Mutations at the interface of an antibody Fv with glutaredoxin-C1

Glutaredoxin-C1 from Arabidopsis thaliana poses a problem of mixed chemistry. At the site considered here, tyrosines and cysteines lie among acidic and basic residues on loops and helices, so an antibody must cover nonpolar surface while compensating polar groups for the water they lose. All structures and outcomes described here are predictions from a structural model and have not been checked by experiment.

Target sequence: MGSMFSGNRMSKEEMEVVVNKAKEIVSAYPVVVFSKTYCGYCQRVKQLLTQLGATFKVLELDEMSDGGEIQSALSEWTGQTTVPNVFIKGNHIGGCDRVMETNKQGKLVPLLTEAGAIADNSSQL

Starting Fv: VH: EVQLQQSGAELVKPGASVKISCKASGYTFTSYAINWVKQSRGKSLEWIGYILPSNGYTNYNQRFKGKATLTVDKSSSTAYIQLNSLTSEDSAVYYCARQDKNLGFGFDYWGQGTSVTVSS VL: DIVMTQTTSSLSASLGDRVTISCRASQDVYEFLNWYQQKPDGTVKLLLYYTNKLASGVPSRFSGSGSGTDYSLTISNLEPEDIATYYCQQVPDETYTFGGGTKLEIK

Predicted structure:
């Protein structure tokens, strides 16, 4: 008695629901990192964000019952099949290499600050 | 002492299936991933997949999807690999290994290996 | 998949020598690079993790270095028990690819 839909085969309607769920998640938090617990690239991104003092939401897909569906929906929506899959203020940033490159360019801290993930302490009176 | 004890060697015919066990002791079984690794004679180590004993989550090397099935029995602290539709290409030593996130995701303890020989 | 290349498949050295084994990744692995020792009897143990950290019980004559795509394992003062095959492994990508191995022999 296995499921007749065993594996991660979603209908078009089911996919749309999960894509909308993913969009709601990324819009609800300043920074979202879709991750897995044994992913070294995921750990590297989390370490960088922590070092920068950012607040971020992590979804460990390997600990979620619908983690596979969410990963498929992220692939459908963004074209990225891999973790880490990083969003800042609802905008798709990308994986580990893209986050590291954005940081090397000096653009990551401004994005995190604009998203409210890092305190803007320079304007206090 | 952490130990991973694997079941004994298997001699099987083409087309058969085999199930190899890996009994863990000396640590909390559900706190670490168990990986499986294949080594054909004279060849390198080839990663097959891992399973999280806590919830049964599996991640497979694409080349082994459909060939290998990873399972666990938490009550006996035992991990299993089932290999299906065996051919001579499946003849190898199969290892289980524990993975520790705090050791750079290293496979810090390995089973002794299980030899599988597929012959007509 | 990240391809891990150990261009030297076999290496001969004398006791007391300093030996270096190279490993190259097809993309940046951010120092998430581990080394394993496989003895002739098939026994495998973790030697180094995160590029340069020694696993428990590993002698200090073993060391590792590297960054980006280029990594190496060094054995100083080679001992008879160091006869083994050495494998690098990338771990940031969940495919955990091993290098082809470098067999170390005593001449």

Numbering is sequential along each chain and follows no antibody scheme. Each design mutates the incumbent, the best sequence so far, and its mutations are carried forward only if it becomes the new incumbent.

Light-chain P92F, in CDR-L3, ranks worse than the starting Fv. The proline rests against target Gly40 and Tyr41 and makes backbone hydrogen bonds to both. Phenylalanine reaches target Arg44 but gives up the bond to Tyr41, which also loses contacts with light-chain Ile2, Asp28 and Tyr30. The larger ring probably crowds this region.

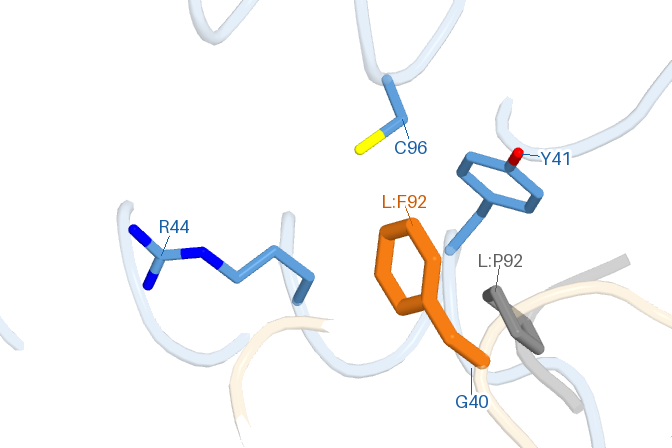
Light-chain P92F near target Gly40, Tyr41 and Arg44, with the old side chain gray, the new one orange and target residues blue. Only one of the repeated predictions is pictured each time, with dashes for its possible hydrogen bonds; the discussion ignores those that don't recur across predictions.

Heavy-chain L52M, in CDR-H2, leaves predicted affinity about the same. Methionine lies against target Tyr38 and Asp62 just as leucine does, exchanging one nonpolar side chain for another.

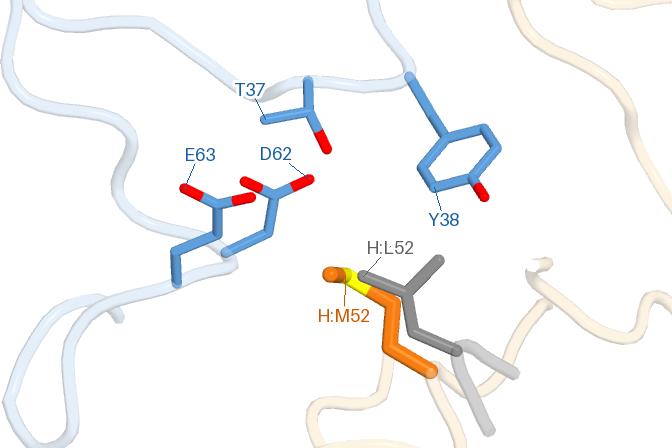
Heavy-chain L52M beside target Tyr38 and Asp62.

Heavy-chain L52V with light-chain Y30H is predicted to weaken binding. The shorter valine keeps target Tyr38 but no longer reaches Asp62. In CDR-L1, histidine retains target Tyr41 and Arg44 but lacks the tyrosine's contacts with Cys96 and Met100 and its hydrogen bond to Asp97. Reduced reach at either position could be responsible.

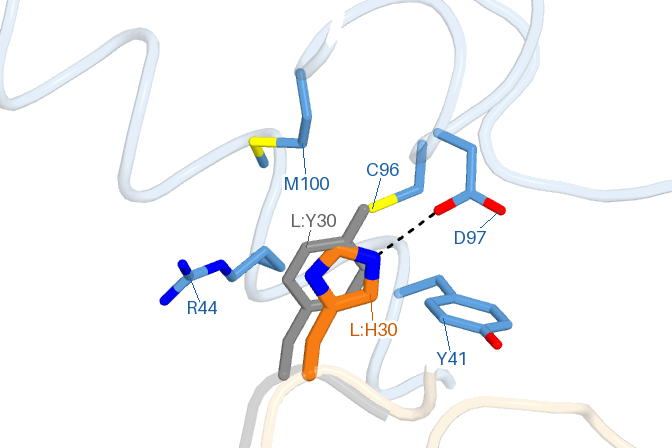
Light-chain Y30H with target Tyr41, Arg44, Cys96, Asp97 and Met100.

With heavy-chain Y50D and F105L, the modelled interface deteriorates sharply. The CDR-H2 tyrosine only grazes target Tyr38 and Asp62, and aspartate makes no lasting contact. In CDR-H3, leucine preserves packing against target Tyr38, Cys39 and Gln43 but loses Gly40, while heavy-chain Asn59 gains a hydrogen bond to target Lys36. These modest changes hardly explain so large a decline, though a new negative charge near target Asp62 may contribute.

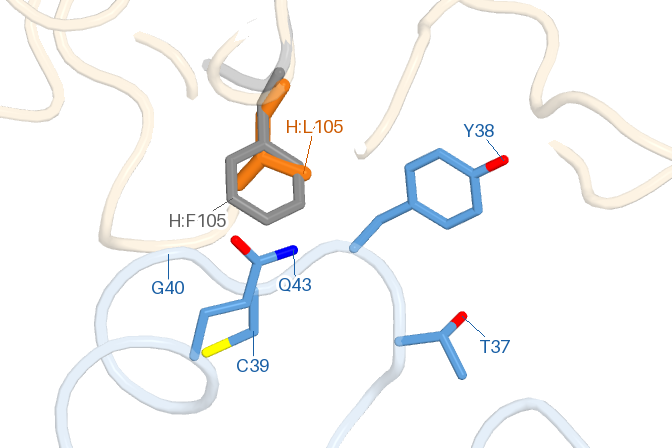
Heavy-chain F105L beside target Tyr38, Cys39, Gly40 and Gln43.

Heavy-chain Y57W with light-chain F32Y ranks better and becomes the incumbent. The CDR-H2 tryptophan still covers target Lys36 and Asp62, although the tyrosine's hydrogen bond to Lys36 is gone. In CDR-L1, the new tyrosine hydrogen-bonds to target Gln43, and its packing moves from Gly40 and Gln43 to Gln43 and Arg44. The benefit may come from the broader indole, the added hydroxyl or both.

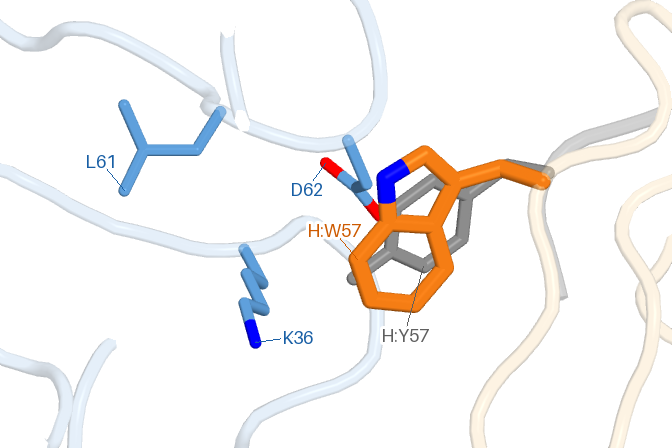
Heavy-chain Y57W with target Lys36, Leu61 and Asp62.

Heavy-chain L52K and light-chain D93S are together predicted to strengthen binding, and both are kept. Lysine preserves the leucine's packing on target Tyr38 and Asp62, adding salt bridges to Asp62 and Glu63 and hydrogen bonds to Thr37 and the Asp62 backbone. The CDR-L3 serine touches target Tyr41 as aspartate does. Elsewhere, heavy-chain Tyr50 settles against target Tyr38 and light-chain Glu94 engages target Val83, while light-chain Tyr32 leaves target Arg44. Charge pairing with the acidic patch is a plausible cause, but the serine's share cannot be separated.

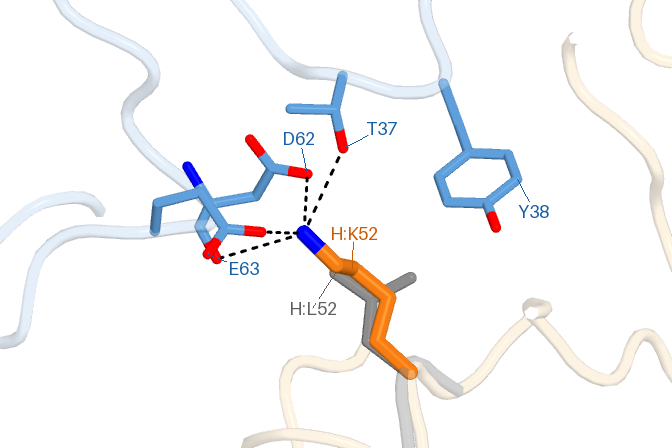
Heavy-chain L52K among target Thr37, Tyr38, Asp62 and Glu63.

Heavy-chain Q99V, in CDR-H3, ranks about level with the incumbent. Either side chain contacts target Tyr38, suggesting that the glutamine's amide adds little here.

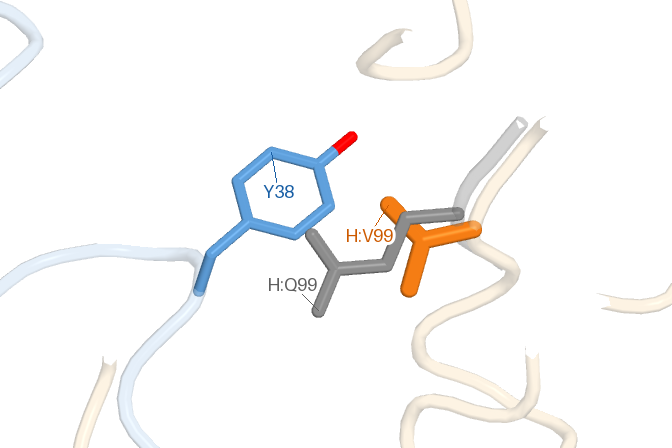
Heavy-chain Q99V next to target Tyr38.

With light-chain P92G, predicted affinity increases, giving a new incumbent. Glycine gives up the proline's packing yet keeps the backbone hydrogen bonds to target Gly40 and Tyr41. Light-chain Tyr32 trades a hydrogen bond to target Gln47 for one to the Gly40 backbone and regains Arg44. Heavy-chain Trp57 picks up target Gly2, while light-chain Gln27 loses its bond to target Tyr41. Removing the ring may let the loop fit more comfortably against the start of this target helix.

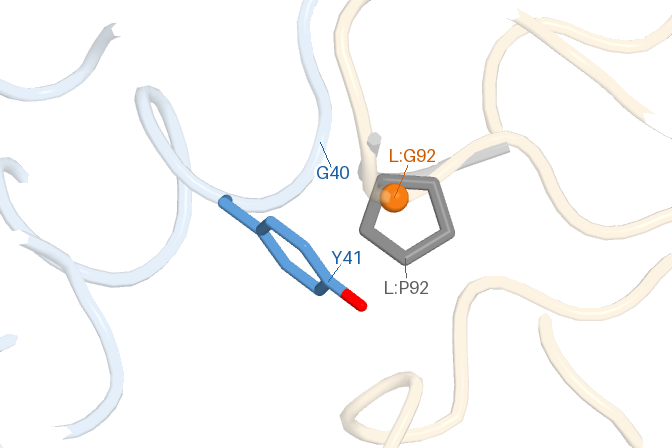
Light-chain P92G beside target Gly40 and Tyr41.

Heavy-chain F105I with light-chain V29I makes no clear difference to predicted binding. The heavy-chain isoleucine holds target Tyr38, Cys39 and Gln43 but not Gly40, and light-chain residue 29 stays at the fringe of target Tyr41. The backbone of heavy-chain Lys101 gains a hydrogen bond to target Gln43, perhaps offsetting lost light-chain bonds to target Gly40 and Gln71. An aromatic ring appears dispensable at heavy-chain position 105.

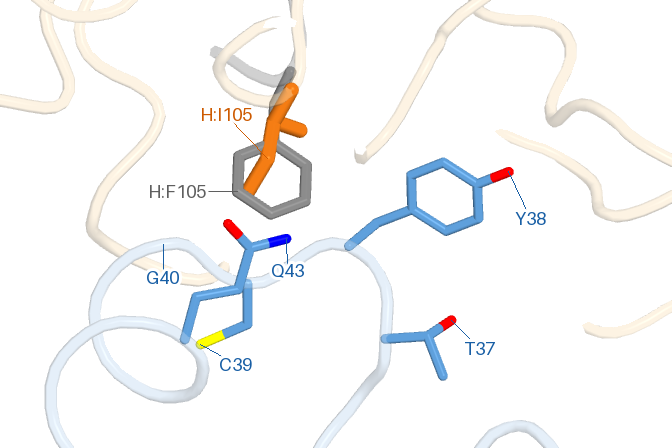
Heavy-chain F105I with target Tyr38, Cys39, Gly40 and Gln43.

After heavy-chain Y50F and T58K, the ranking is essentially unchanged. Phenylalanine meets target Tyr38 as tyrosine does, so the hydroxyl seems unnecessary. The threonine only brushes target Met1, and lysine finds no stable partner.

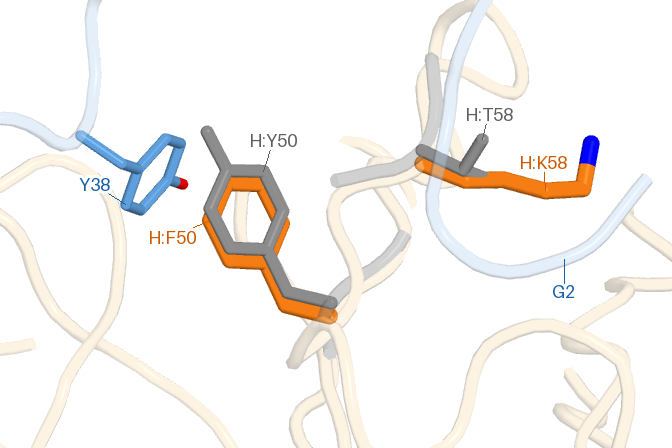
Heavy-chain Y50F and T58K with target Gly2 and Tyr38.

Light-chain G92F makes predicted binding much weaker. Phenylalanine keeps the backbone hydrogen bonds and adds packing on target Gly40, Tyr41, Arg44 and Cys96. However, the Fv shifts on the target, and light-chain Asp28 and Tyr30 lose their contacts with target Tyr41. As with P92F, bulk here seems to gain local contact at the expense of CDR-L1.

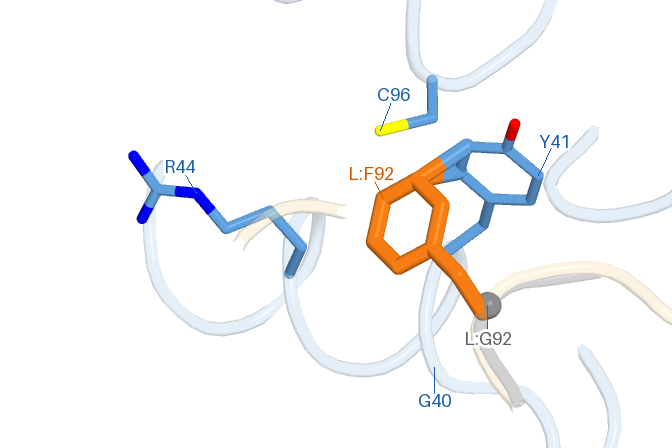
Light-chain G92F among target Gly40, Tyr41, Arg44 and Cys96.

Predicted affinity holds roughly steady with light-chain Y30F. The hydrogen bond to target Asp97 and the contact with Arg44 disappear, but the ring lies against Tyr41, Cys96, Asp97 and Met100. This coverage probably matters more than the hydroxyl.

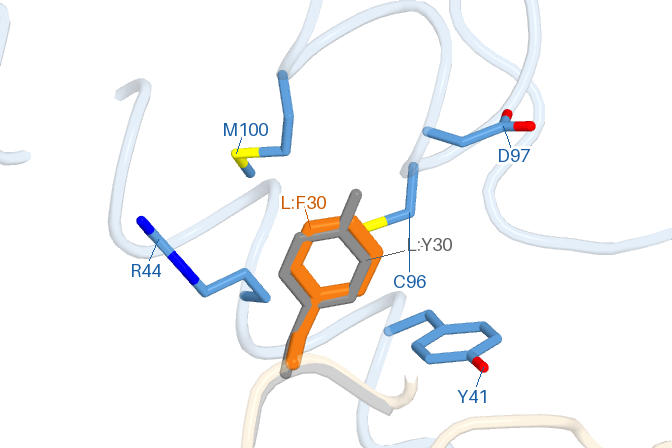
Light-chain Y30F near target Tyr41, Arg44, Cys96, Asp97 and Met100.

Heavy-chain K52R with light-chain E94S ranks far worse. The model cannot place this Fv reliably, so its contacts are unknown. In the incumbent, the CDR-L3 glutamate forms a salt bridge with target Lys36 and hydrogen bonds to Gln71 and the Val83 backbone, which a short, neutral serine is unlikely to reproduce. Arginine keeps the lysine's charge but may fit differently, so either mutation could be at fault.

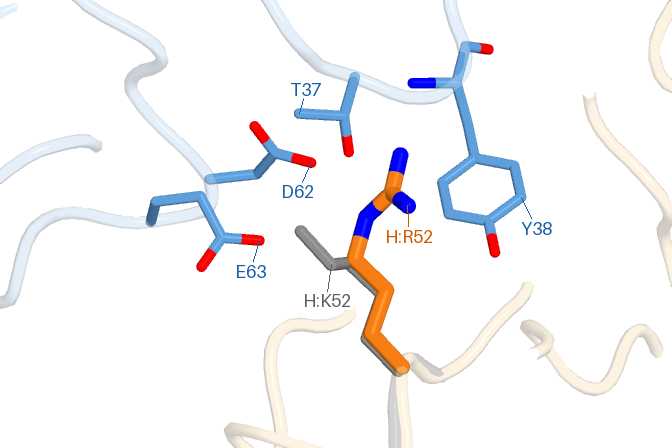
Heavy-chain K52R, laid onto the incumbent's pose, with target Thr37, Tyr38, Asp62 and Glu63.

With heavy-chain N55K and K101D, predicted affinity decreases greatly. The CDR-H2 asparagine hydrogen-bonds to the backbone of target Asp62 and the CDR-H3 lysine lies along target Tyr38, whereas neither replacement keeps a steady contact. The Fv moves, heavy-chain Ala33 loses its hydrogen bond to target Tyr38, and heavy-chain Lys52 loses its salt bridge to target Asp62. One or both original residues may help hold the heavy chain in position.

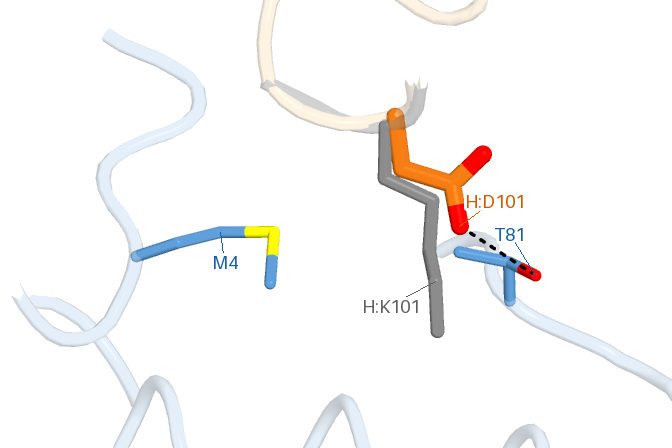
Heavy-chain K101D, with the incumbent laid onto the new pose, near target Met4 and Thr81.

The modelled interface deteriorates with heavy-chain A33I and W57S. In CDR-H1, isoleucine still touches target Tyr38 but lacks the alanine's backbone hydrogen bond to it, and heavy-chain Lys52 also parts from that tyrosine. Tryptophan spans target Gly2, Lys36, Leu61, Asp62 and Gly67, whereas serine scarcely reaches Asp62. Crowding at the first site and lost coverage at the second are both possible causes.

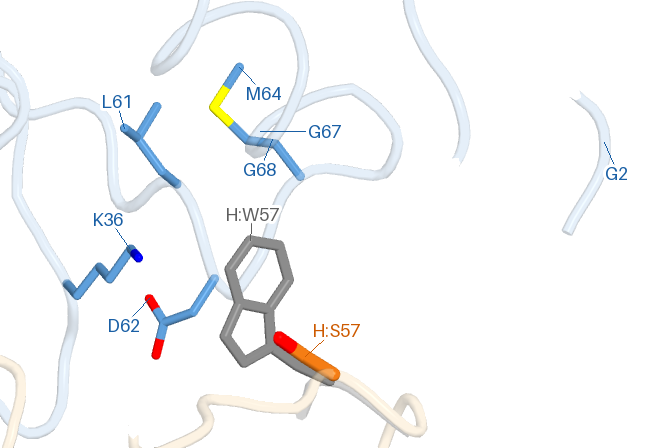
Heavy-chain W57S with target Gly2, Lys36, Leu61, Asp62 and Gly67.

Light-chain Y32F with G92A ranks about the same as the incumbent. Phenylalanine stays against target Gly40 and Gln43 but loses the hydrogen bonds to them and the contact with Arg44. Alanine keeps the glycine's backbone bonds and touches target Tyr41, to which light-chain Gln27 again hydrogen-bonds. A methyl group appears to fit, although opposing effects could be cancelling.

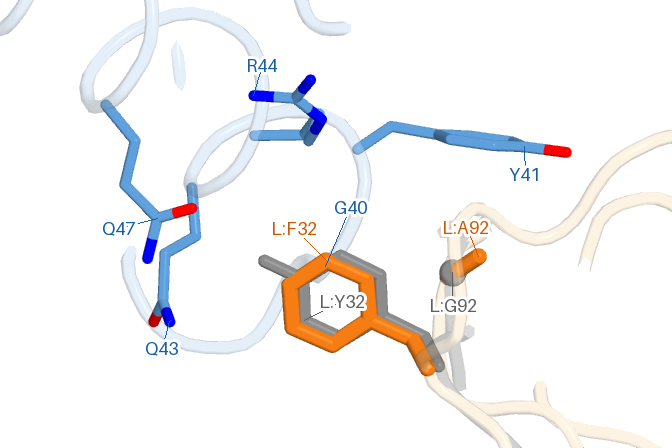
Light-chain Y32F and G92A beside target Gly40, Tyr41, Gln43 and Arg44.

The best design overall carries heavy-chain L52K and Y57W with light-chain F32Y, P92G and D93S. It ranks far better than the starting Fv, and its interface is predicted with confidence.

Final Fv: VH: EVQLQQSGAELVKPGASVKISCKASGYTFTSYAINWVKQSRGKSLEWIGYIKPSNGWTNYNQRFKGKATLTVDKSSSTAYIQLNSLTSEDSAVYYCARQDKNLGFGFDYWGQGTSVTVSS VL: DIVMTQTTSSLSASLGDRVTISCRASQDVYEYLNWYQQKPDGTVKLLLYYTNKLASGVPSRFSGSGSGTDYSLTISNLEPEDIATYYCQQVGSETYTFGGGTKLEIK

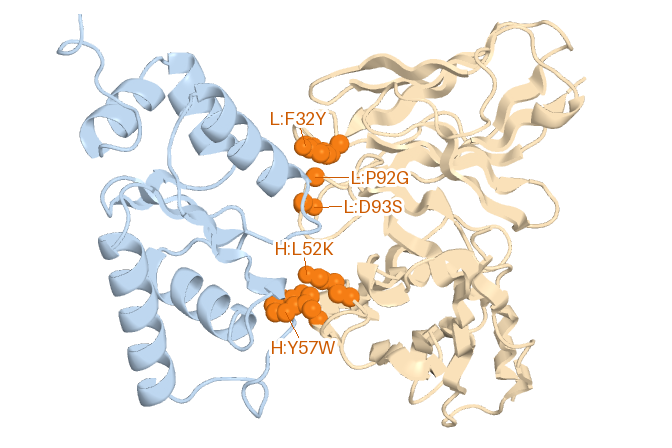
The final complex, with the target pale blue, the Fv pale orange and side chains that differ from the start as orange spheres.

The predictions favor a binder that surrounds target Tyr38 and Tyr41 and matches the charges nearby. Target Tyr38 is enclosed by heavy-chain Ala33, Tyr50, Lys52, Gln99, Lys101 and Phe105, with light-chain Tyr96 bonding to its backbone. Heavy-chain positions 50, 99 and 105 accept some nonpolar substitutes. Around target Gly40 and Tyr41, the favored arrangement is a very small residue at light-chain position 92, bonding through its backbone, with tyrosine or phenylalanine at light-chain positions 30 and 32. The charged region is served by heavy-chain Lys52 facing target Asp62 and Glu63, light-chain Glu94 facing target Lys36, a hydrogen bond from heavy-chain Asn55 and a broad aromatic at heavy-chain position 57.

The clearest thing to avoid is bulk at light-chain position 92. On the less direct evidence of paired mutations, the predictions also disfavor aspartate at heavy-chain positions 50 and 101, enlarging heavy-chain Ala33, lysine in place of heavy-chain Asn55, and shrinking heavy-chain Trp57, light-chain Tyr30 or light-chain Glu94.